Biochemist: The target is the putative septation protein SpoVG from Thermoanaerobacter sp.: MEITDVRVRKLNEEGKMKAVVSVTFDNEFVVHDIKVIEGQNGLFIAMPSRKTPEGEFKDIAHPINSDTRNKLQSAILKEYEKAKEQEAAHKE

The starting design is a 65-residue minibinder: SPDSRRDEALLAIFATFMRDVERGLITVEQLRSIYADLMSAMKKPAIAREMRNRYLAFMKKLANQ

Modelled complex:
């Protein structure tokens, strides 16, 4: 399973939620609403979730091993930094 | 309210990280760091208390394993 596209849908300059991202796998399947989160020790991703009738939050798509999680996070953060640089370049 | 929606989104995000610990995808130390960061950004006391209660319950569950 390969990551074939990463799209930064929204950039947020304030707060912990820095971006909203979509990822396409194998040019065939897309997961929307992945968040880029800023912490003191760096950036993390959070998978999309829904609230159940019981009040729990459950992610609707997620990696099942660390290698996949790290690959996904690395690809997203690379595209996030690129998008952030492009935003800064348009500031004039 | 925009503050309530944002804080609820932070709570939802935190819940996924607790599941990531159960899945072995991140460590408990990473979760502690994430908790501190997200809690520092909370503006609504009721939602912040909910995050704290979920965190404390989760940590208690891990201690009993």
């Amino acid at each position: 399973m390969e990551i074939t596209d990463v799209r930064v849908r929204k950039l947020n300059e304030e707060g912990k939620m820095k971006a909203v991202v979509s990822v396409t796998f194998d040019n065939e399947f897309v997961v929307h609403d992945i968040k880029v989160i800023e912490g003191q020790n760096g950036l993390f991703i959070a998978m999309p979730s829904r609230k159940t009738p019981e009040g729990e939050f459950k992610d609707i798509a997620h990696p099942i091993n660390s290698d996949t999680r790290n690959k996904l996070q690395s690809a997203i953060l690379k595209e996030y930094e690129k998008a952030k640089e492009q935003e800064a370049a348009h500031k004039e | 309210s925009p503050d309530s929606r944002r804080d609820e989104a932070l709570l939802a995000i935190f819940a996924t990280f607790m599941r990531d610990v159960e899945r072995g995808l991140i460590t408990v130390e990473q979760l502690r760091s994430i908790y501190a960061d997200l809690m520092s950004a909370m503006k609504k006391p009721a939602i912040a208390r909910e995050m704290r209660n979920r965190y404390l319950a989760f940590m208690k569950k891990l201690a009993n394993q």

Where does it sit?

Structural biologist: Its first helix lies across the target's strands, near I37, F44, A46 and F57, and reaches M17 in a loop. The binder's following loop meets the target around P63 and R69, and its second and third helices add contacts. Every structure and binding outcome here is a computer prediction, with nothing measured.

Biochemist: Binder A9, in the first helix, rests against target M17. Is A9E expected to raise or lower affinity?

Structural biologist: It is expected to raise it, so this design becomes the baseline. E9 keeps the M17 contact and forms a salt bridge with target K35. The added charge pair probably accounts for the gain.

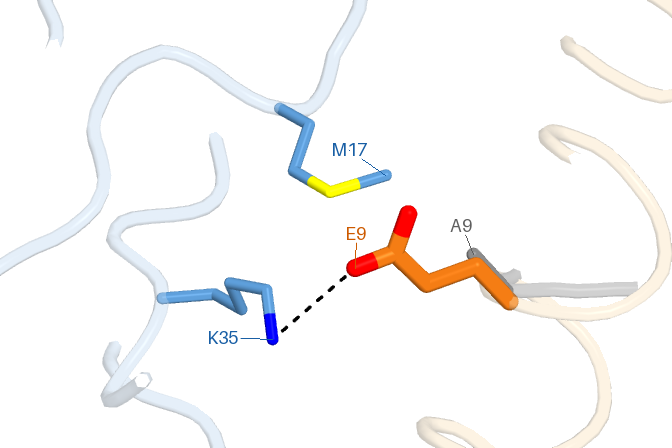
The A9E replacement beside target M17 and K35, with the old side chain gray, the new one orange and target residues blue. Dashes in these pictures mark polar contacts in a single prediction; only those that persist from model to model count as bonds in the text.

Biochemist: Binder D20, further along that helix, pairs with target R69 but lies near the like-charged target D59. What is D20E likely to do to binding?

Structural biologist: Likely very little, and D20 stays. Glutamate keeps the salt bridge, lies against R69 and no longer crowds D59. Binder T16 loses its contact with D59, though, so the changes may cancel.

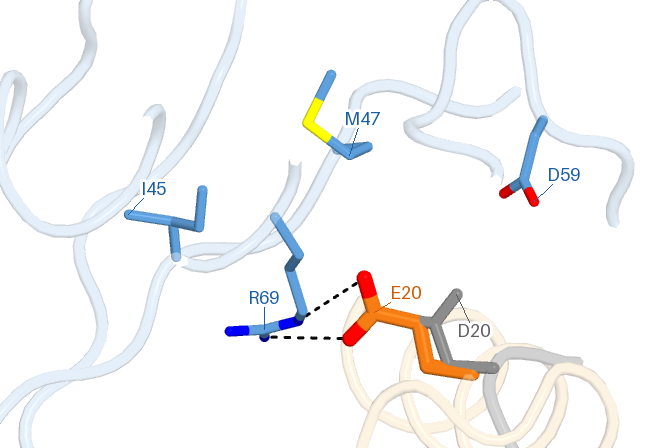
D20E with target I45, M47, D59 and R69.

Biochemist: Binder S33, in the second helix, hydrogen-bonds to target N41. Suppose I claim that S33D binds better than the baseline. Do you agree?

Structural biologist: I disagree; the prediction is about equal, so we keep serine. Aspartate also hydrogen-bonds to N41. Either polar group seems adequate, and the charge finds no positive partner on the target.

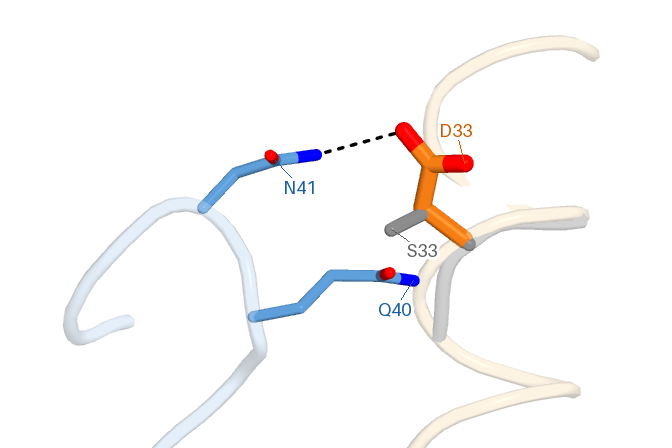
S33D with target Q40 and N41.

Biochemist: Binder A12, in the first helix, touches target F57. After A12F, does the binder attach better?

Structural biologist: No, it is predicted to attach far less well, and A12 remains. The ring reaches target R50 and K51 as well as F57, while the salt bridge from binder E8 to target K51 disappears. A large, rigid ring may be hard to accommodate here, whatever extra surface it touches.

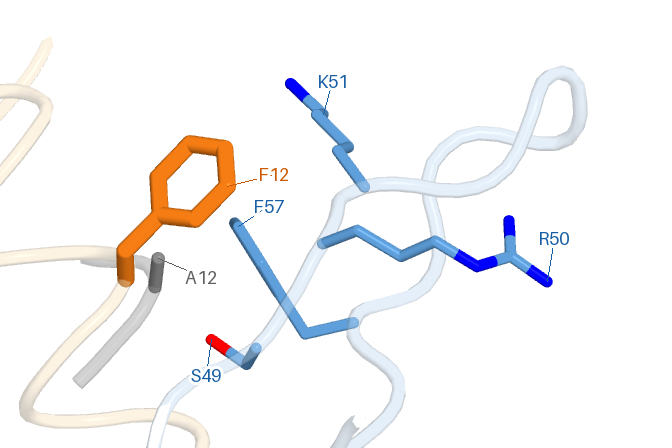
A12F with target S49, R50, K51 and F57.

Biochemist: Binder R54, in the third helix, hydrogen-bonds to the backbone of target G55, pairs with E56 and leans on F57. Is there any benefit from R54L?

Structural biologist: None. It is a predicted liability, so arginine stays. Leucine makes no lasting contact with the target, and binder E8 again loses target K51. Arginine's reach and charged tip probably both matter, and leucine has neither.

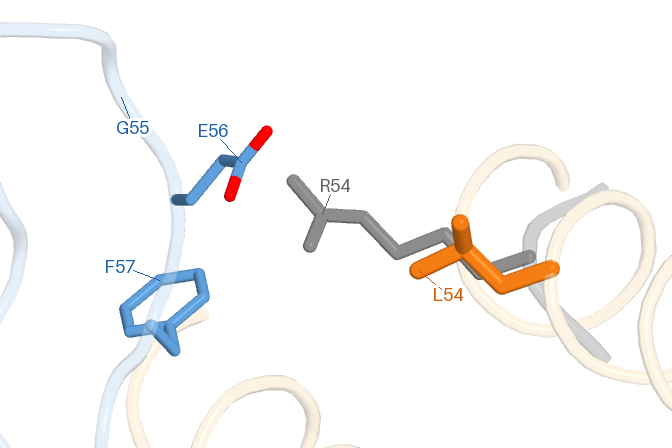
R54L with target G55, E56 and F57.

Biochemist: Binder A15, in the first helix, also touches target F57. Should we expect A15R to strengthen or weaken binding?

Structural biologist: We should expect it to weaken binding greatly, so A15 stays. Arginine keeps the F57 contact and gains a salt bridge with target E56. However, binder L11 loses target F57, binder R54 loses its hydrogen bond to target G55, and binder E8 loses target K51. I infer that placing a charge here disturbs an arrangement worth more than the new pair.

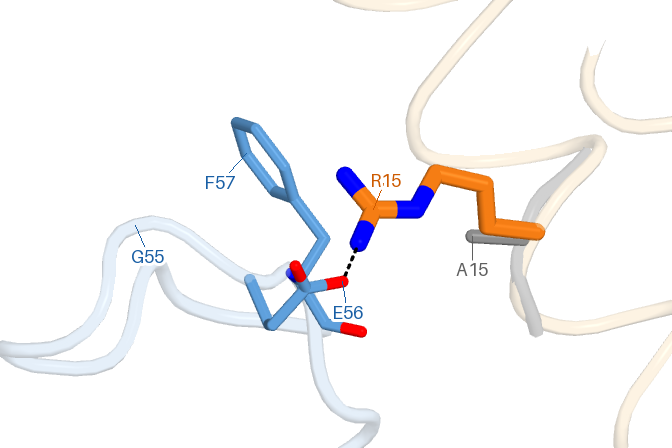
A15R with target G55, E56 and F57.

Biochemist: Binder L10, in the first helix, sits against target M17. What is the likely effect of L10A?

Structural biologist: It likely diminishes binding, and we keep leucine. Alanine has no stable contact with the target, and binder I13 loses M17 too. Methionine's flexible, nonpolar chain apparently needs more cover than a methyl group provides.

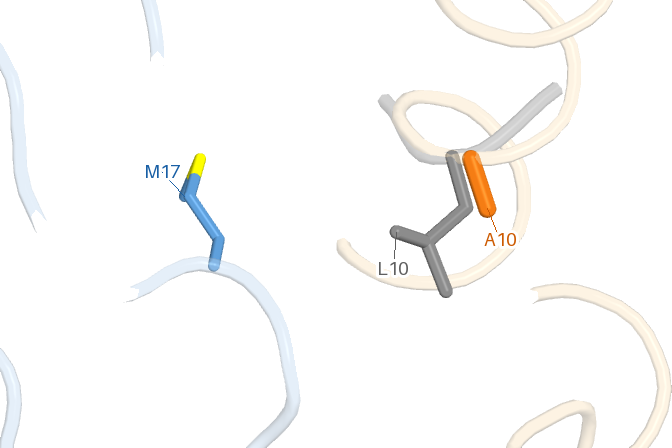
L10A with target M17.

Biochemist: Binder I34, in the second helix, contacts target F44 in our baseline. My claim is that I34Y makes a better binder. Agree or disagree?

Structural biologist: Agree. It is predicted to bind better and becomes the baseline, alongside E9. Tyrosine still meets F44, while binder F17 gains target I45 and binder L25 gains target I64. The aromatic ring may fit F44 better and help seat neighbouring nonpolar groups, though its own partner is unchanged.

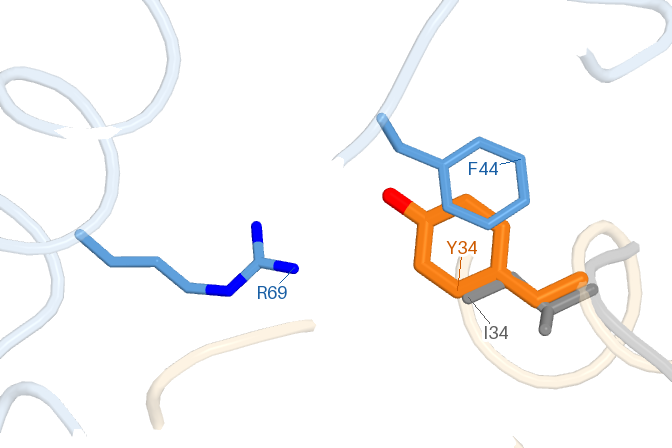
I34Y with target F44 and R69.

Biochemist: With Y34 in place, binder D20 still pairs with target R69 and lies near target D59. Does the binder attach better with D20E in this setting?

Structural biologist: No, it is modelled to attach about as before, and D20 stays. Glutamate again lies along R69 and keeps the salt bridge, while binder T16 loses target D59. Either acid seems able to serve R69.

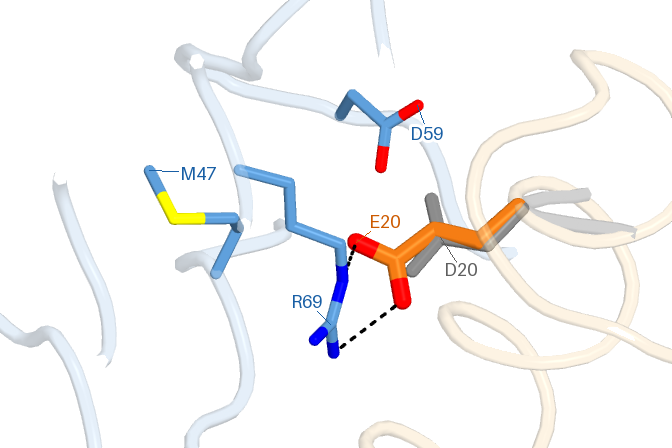
D20E with target M47, D59 and R69.

Biochemist: Binder E9 touches target M17 and pairs with K35. Does E9I bring any benefit?

Structural biologist: No, it carries a predicted cost, so glutamate remains. Isoleucine keeps the M17 contact but cannot form the salt bridge. That suggests the charge pair is worth more here than added hydrophobicity.

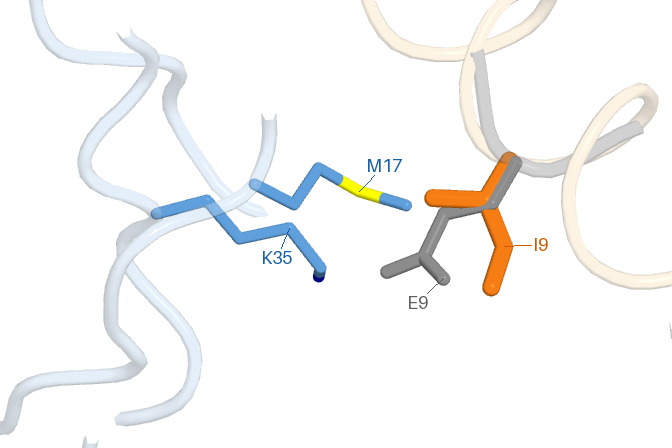
E9I with target M17 and K35.

Biochemist: Binder I26, in the loop after the first helix, lies against target R69. Is I26D expected to enhance or reduce affinity?

Structural biologist: It is expected to reduce it sharply, and I26 stays. Aspartate forms a salt bridge with R69, but binder F17 loses target I45, binder L25 loses target I64, and binder T16 loses target D59. Isoleucine probably supports the surrounding nonpolar packing in a way that a short, charged group cannot.

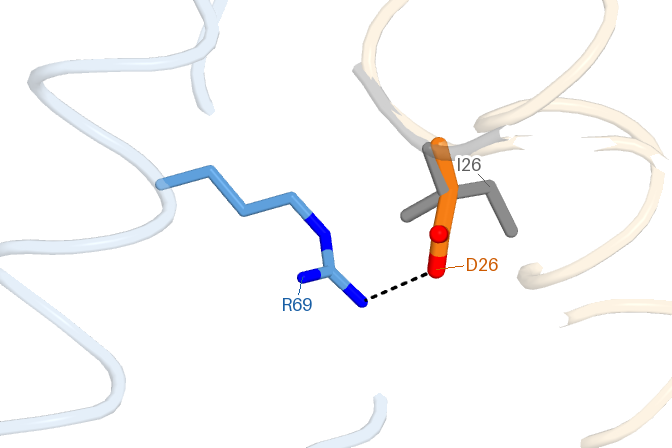
I26D with target R69.

Biochemist: Return to binder A15, against target F57. What is A15M likely to do?

Structural biologist: Likely next to nothing, so alanine stays. Methionine keeps the F57 contact. Binder F17 gains target I37 and binder R19 gains contacts with target F57 and D59, while binder T16 loses D59. Since a long, neutral chain is tolerated, arginine's trouble probably involves its charged, bulky tip more than length alone.

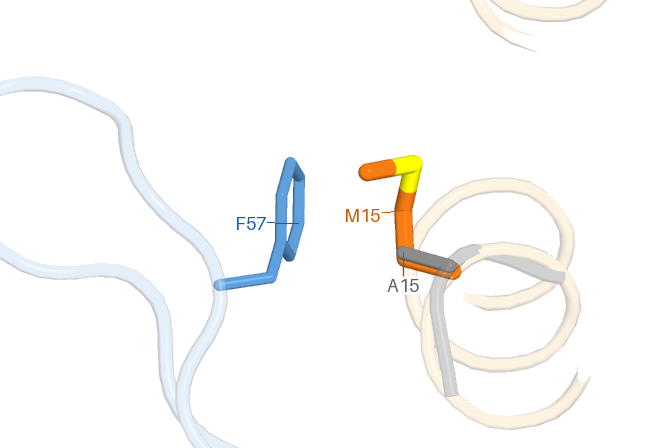
A15M with target F57.

Biochemist: Binder E9 still has its M17 contact and K35 salt bridge on the target. Would you accept the claim that E9F improves on the baseline?

Structural biologist: No, it is predicted to bind far worse, and we keep E9. Phenylalanine touches both M17 and K35, but the salt bridge is gone, as is the one between binder E8 and target K51. Glutamate outperforms alanine, isoleucine and phenylalanine here, which points to its charge. The ring's bulk may add a further penalty.

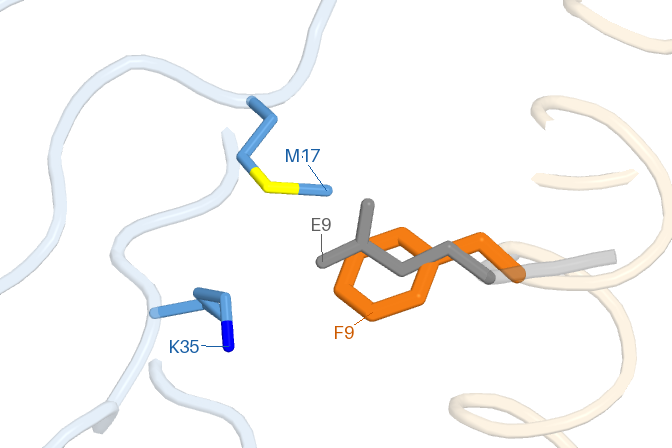
E9F with target M17 and K35.

Biochemist: Binder A12 still touches target F57. Does the binder hold on better after A12L?

Structural biologist: No, the predicted hold is about the same, so A12 remains. Leucine reaches target S49 and R50 as well as F57. Binder E8 loses target K51, just as with phenylalanine, so that loss alone cannot explain the ring's large penalty. Leucine's smaller, more adaptable shape may simply fit more easily.

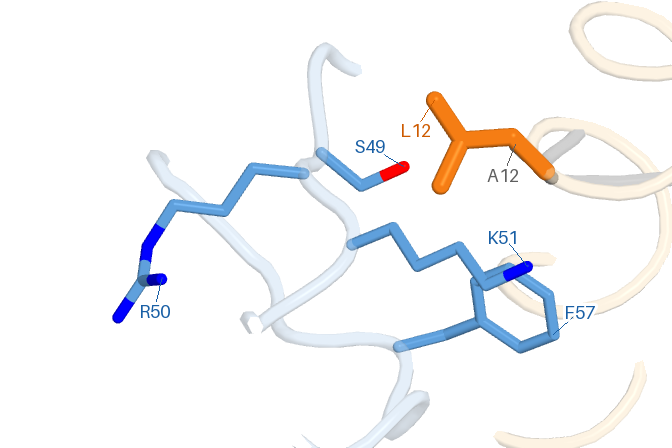
A12L with target S49, R50, K51 and F57.

Biochemist: Binder R23, at the end of the first helix, forms a salt bridge with target D59 and touches H62. Is there any gain from R23W?

Structural biologist: Yes, a predicted gain, and this design becomes the baseline. Tryptophan gives up the salt bridge but lies against target H62 and I64. Binder R19 now rests on target D59 and H62, though it loses its hydrogen bond to the F57 backbone, and binder L25 regains target R69. The broad ring probably covers this target loop better than arginine does.

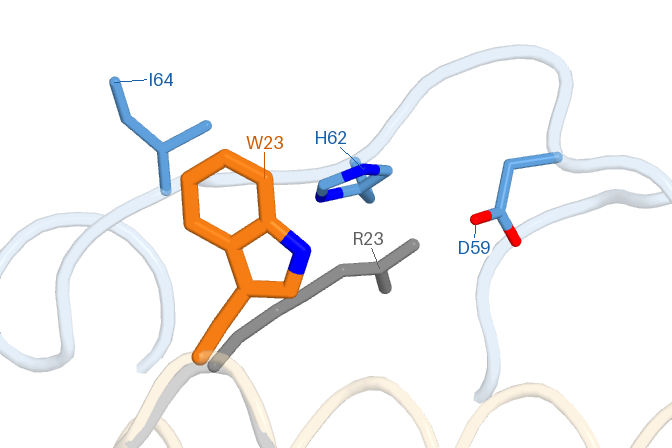
R23W with target D59, H62 and I64.

Biochemist: Binder L10 still sits against target M17. Is L10I expected to help or hurt affinity?

Structural biologist: It is expected to do neither, so leucine stays. Isoleucine keeps the M17 contact, although binder L25 loses target R69. Taken with the alanine result, this suggests that nonpolar size matters more here than the exact branching.

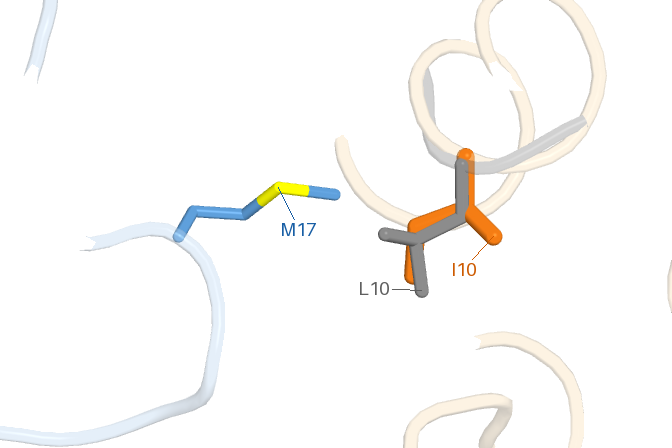
L10I with target M17.

Biochemist: Which design is best overall?

Structural biologist: The one carrying A9E, I34Y and R23W. It is predicted to bind far better than the starting design, and its interface is modelled with confidence: SPDSRRDEELLAIFATFMRDVEWGLITVEQLRSYYADLMSAMKKPAIAREMRNRYLAFMKKLANQ

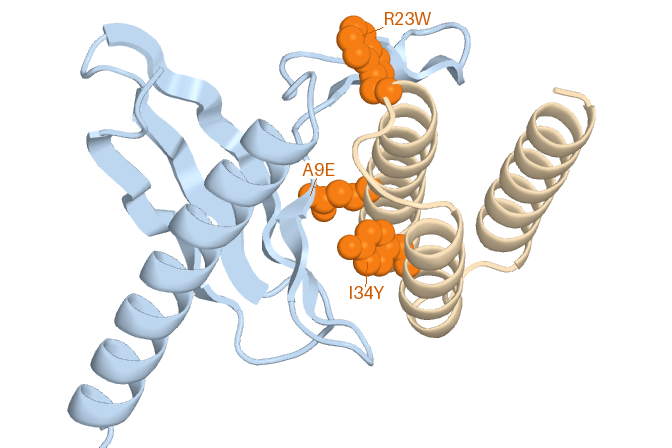
The whole final complex, with the target pale blue, the binder pale orange and the side chains that differ from the start as orange spheres.

Biochemist: So what does this target want from a binder?

Structural biologist: The predictions favor a nonpolar centre with a few well-placed charges. Binder I13 and F17 cover the target's strands around I37 and A46, and binder L25 lies along target P63 to N65, though none of these is varied here. The comparisons favor tyrosine at binder position 34 against target F44, tryptophan at 23 against H62 and I64, leucine or isoleucine at 10 against M17, and isoleucine at 26 beside R69.

Among the polar contacts, they favor glutamate at binder position 9 for target K35 and arginine at 54 for the G55 to F57 stretch. Either acid serves at binder position 20 for target R69, and serine or aspartate at 33 for N41. Alanine is enough at binder positions 12 and 15, beside target F57, where leucine and methionine respectively are tolerated.

Avoid phenylalanine at binder positions 9 and 12, and avoid giving up the charge at 9, the size at 10 or the arginine at 54. Be wary, too, of adding a salt bridge at the expense of existing packing: arginine at 15 and aspartate at 26 each make one, and both are predicted to bind far worse.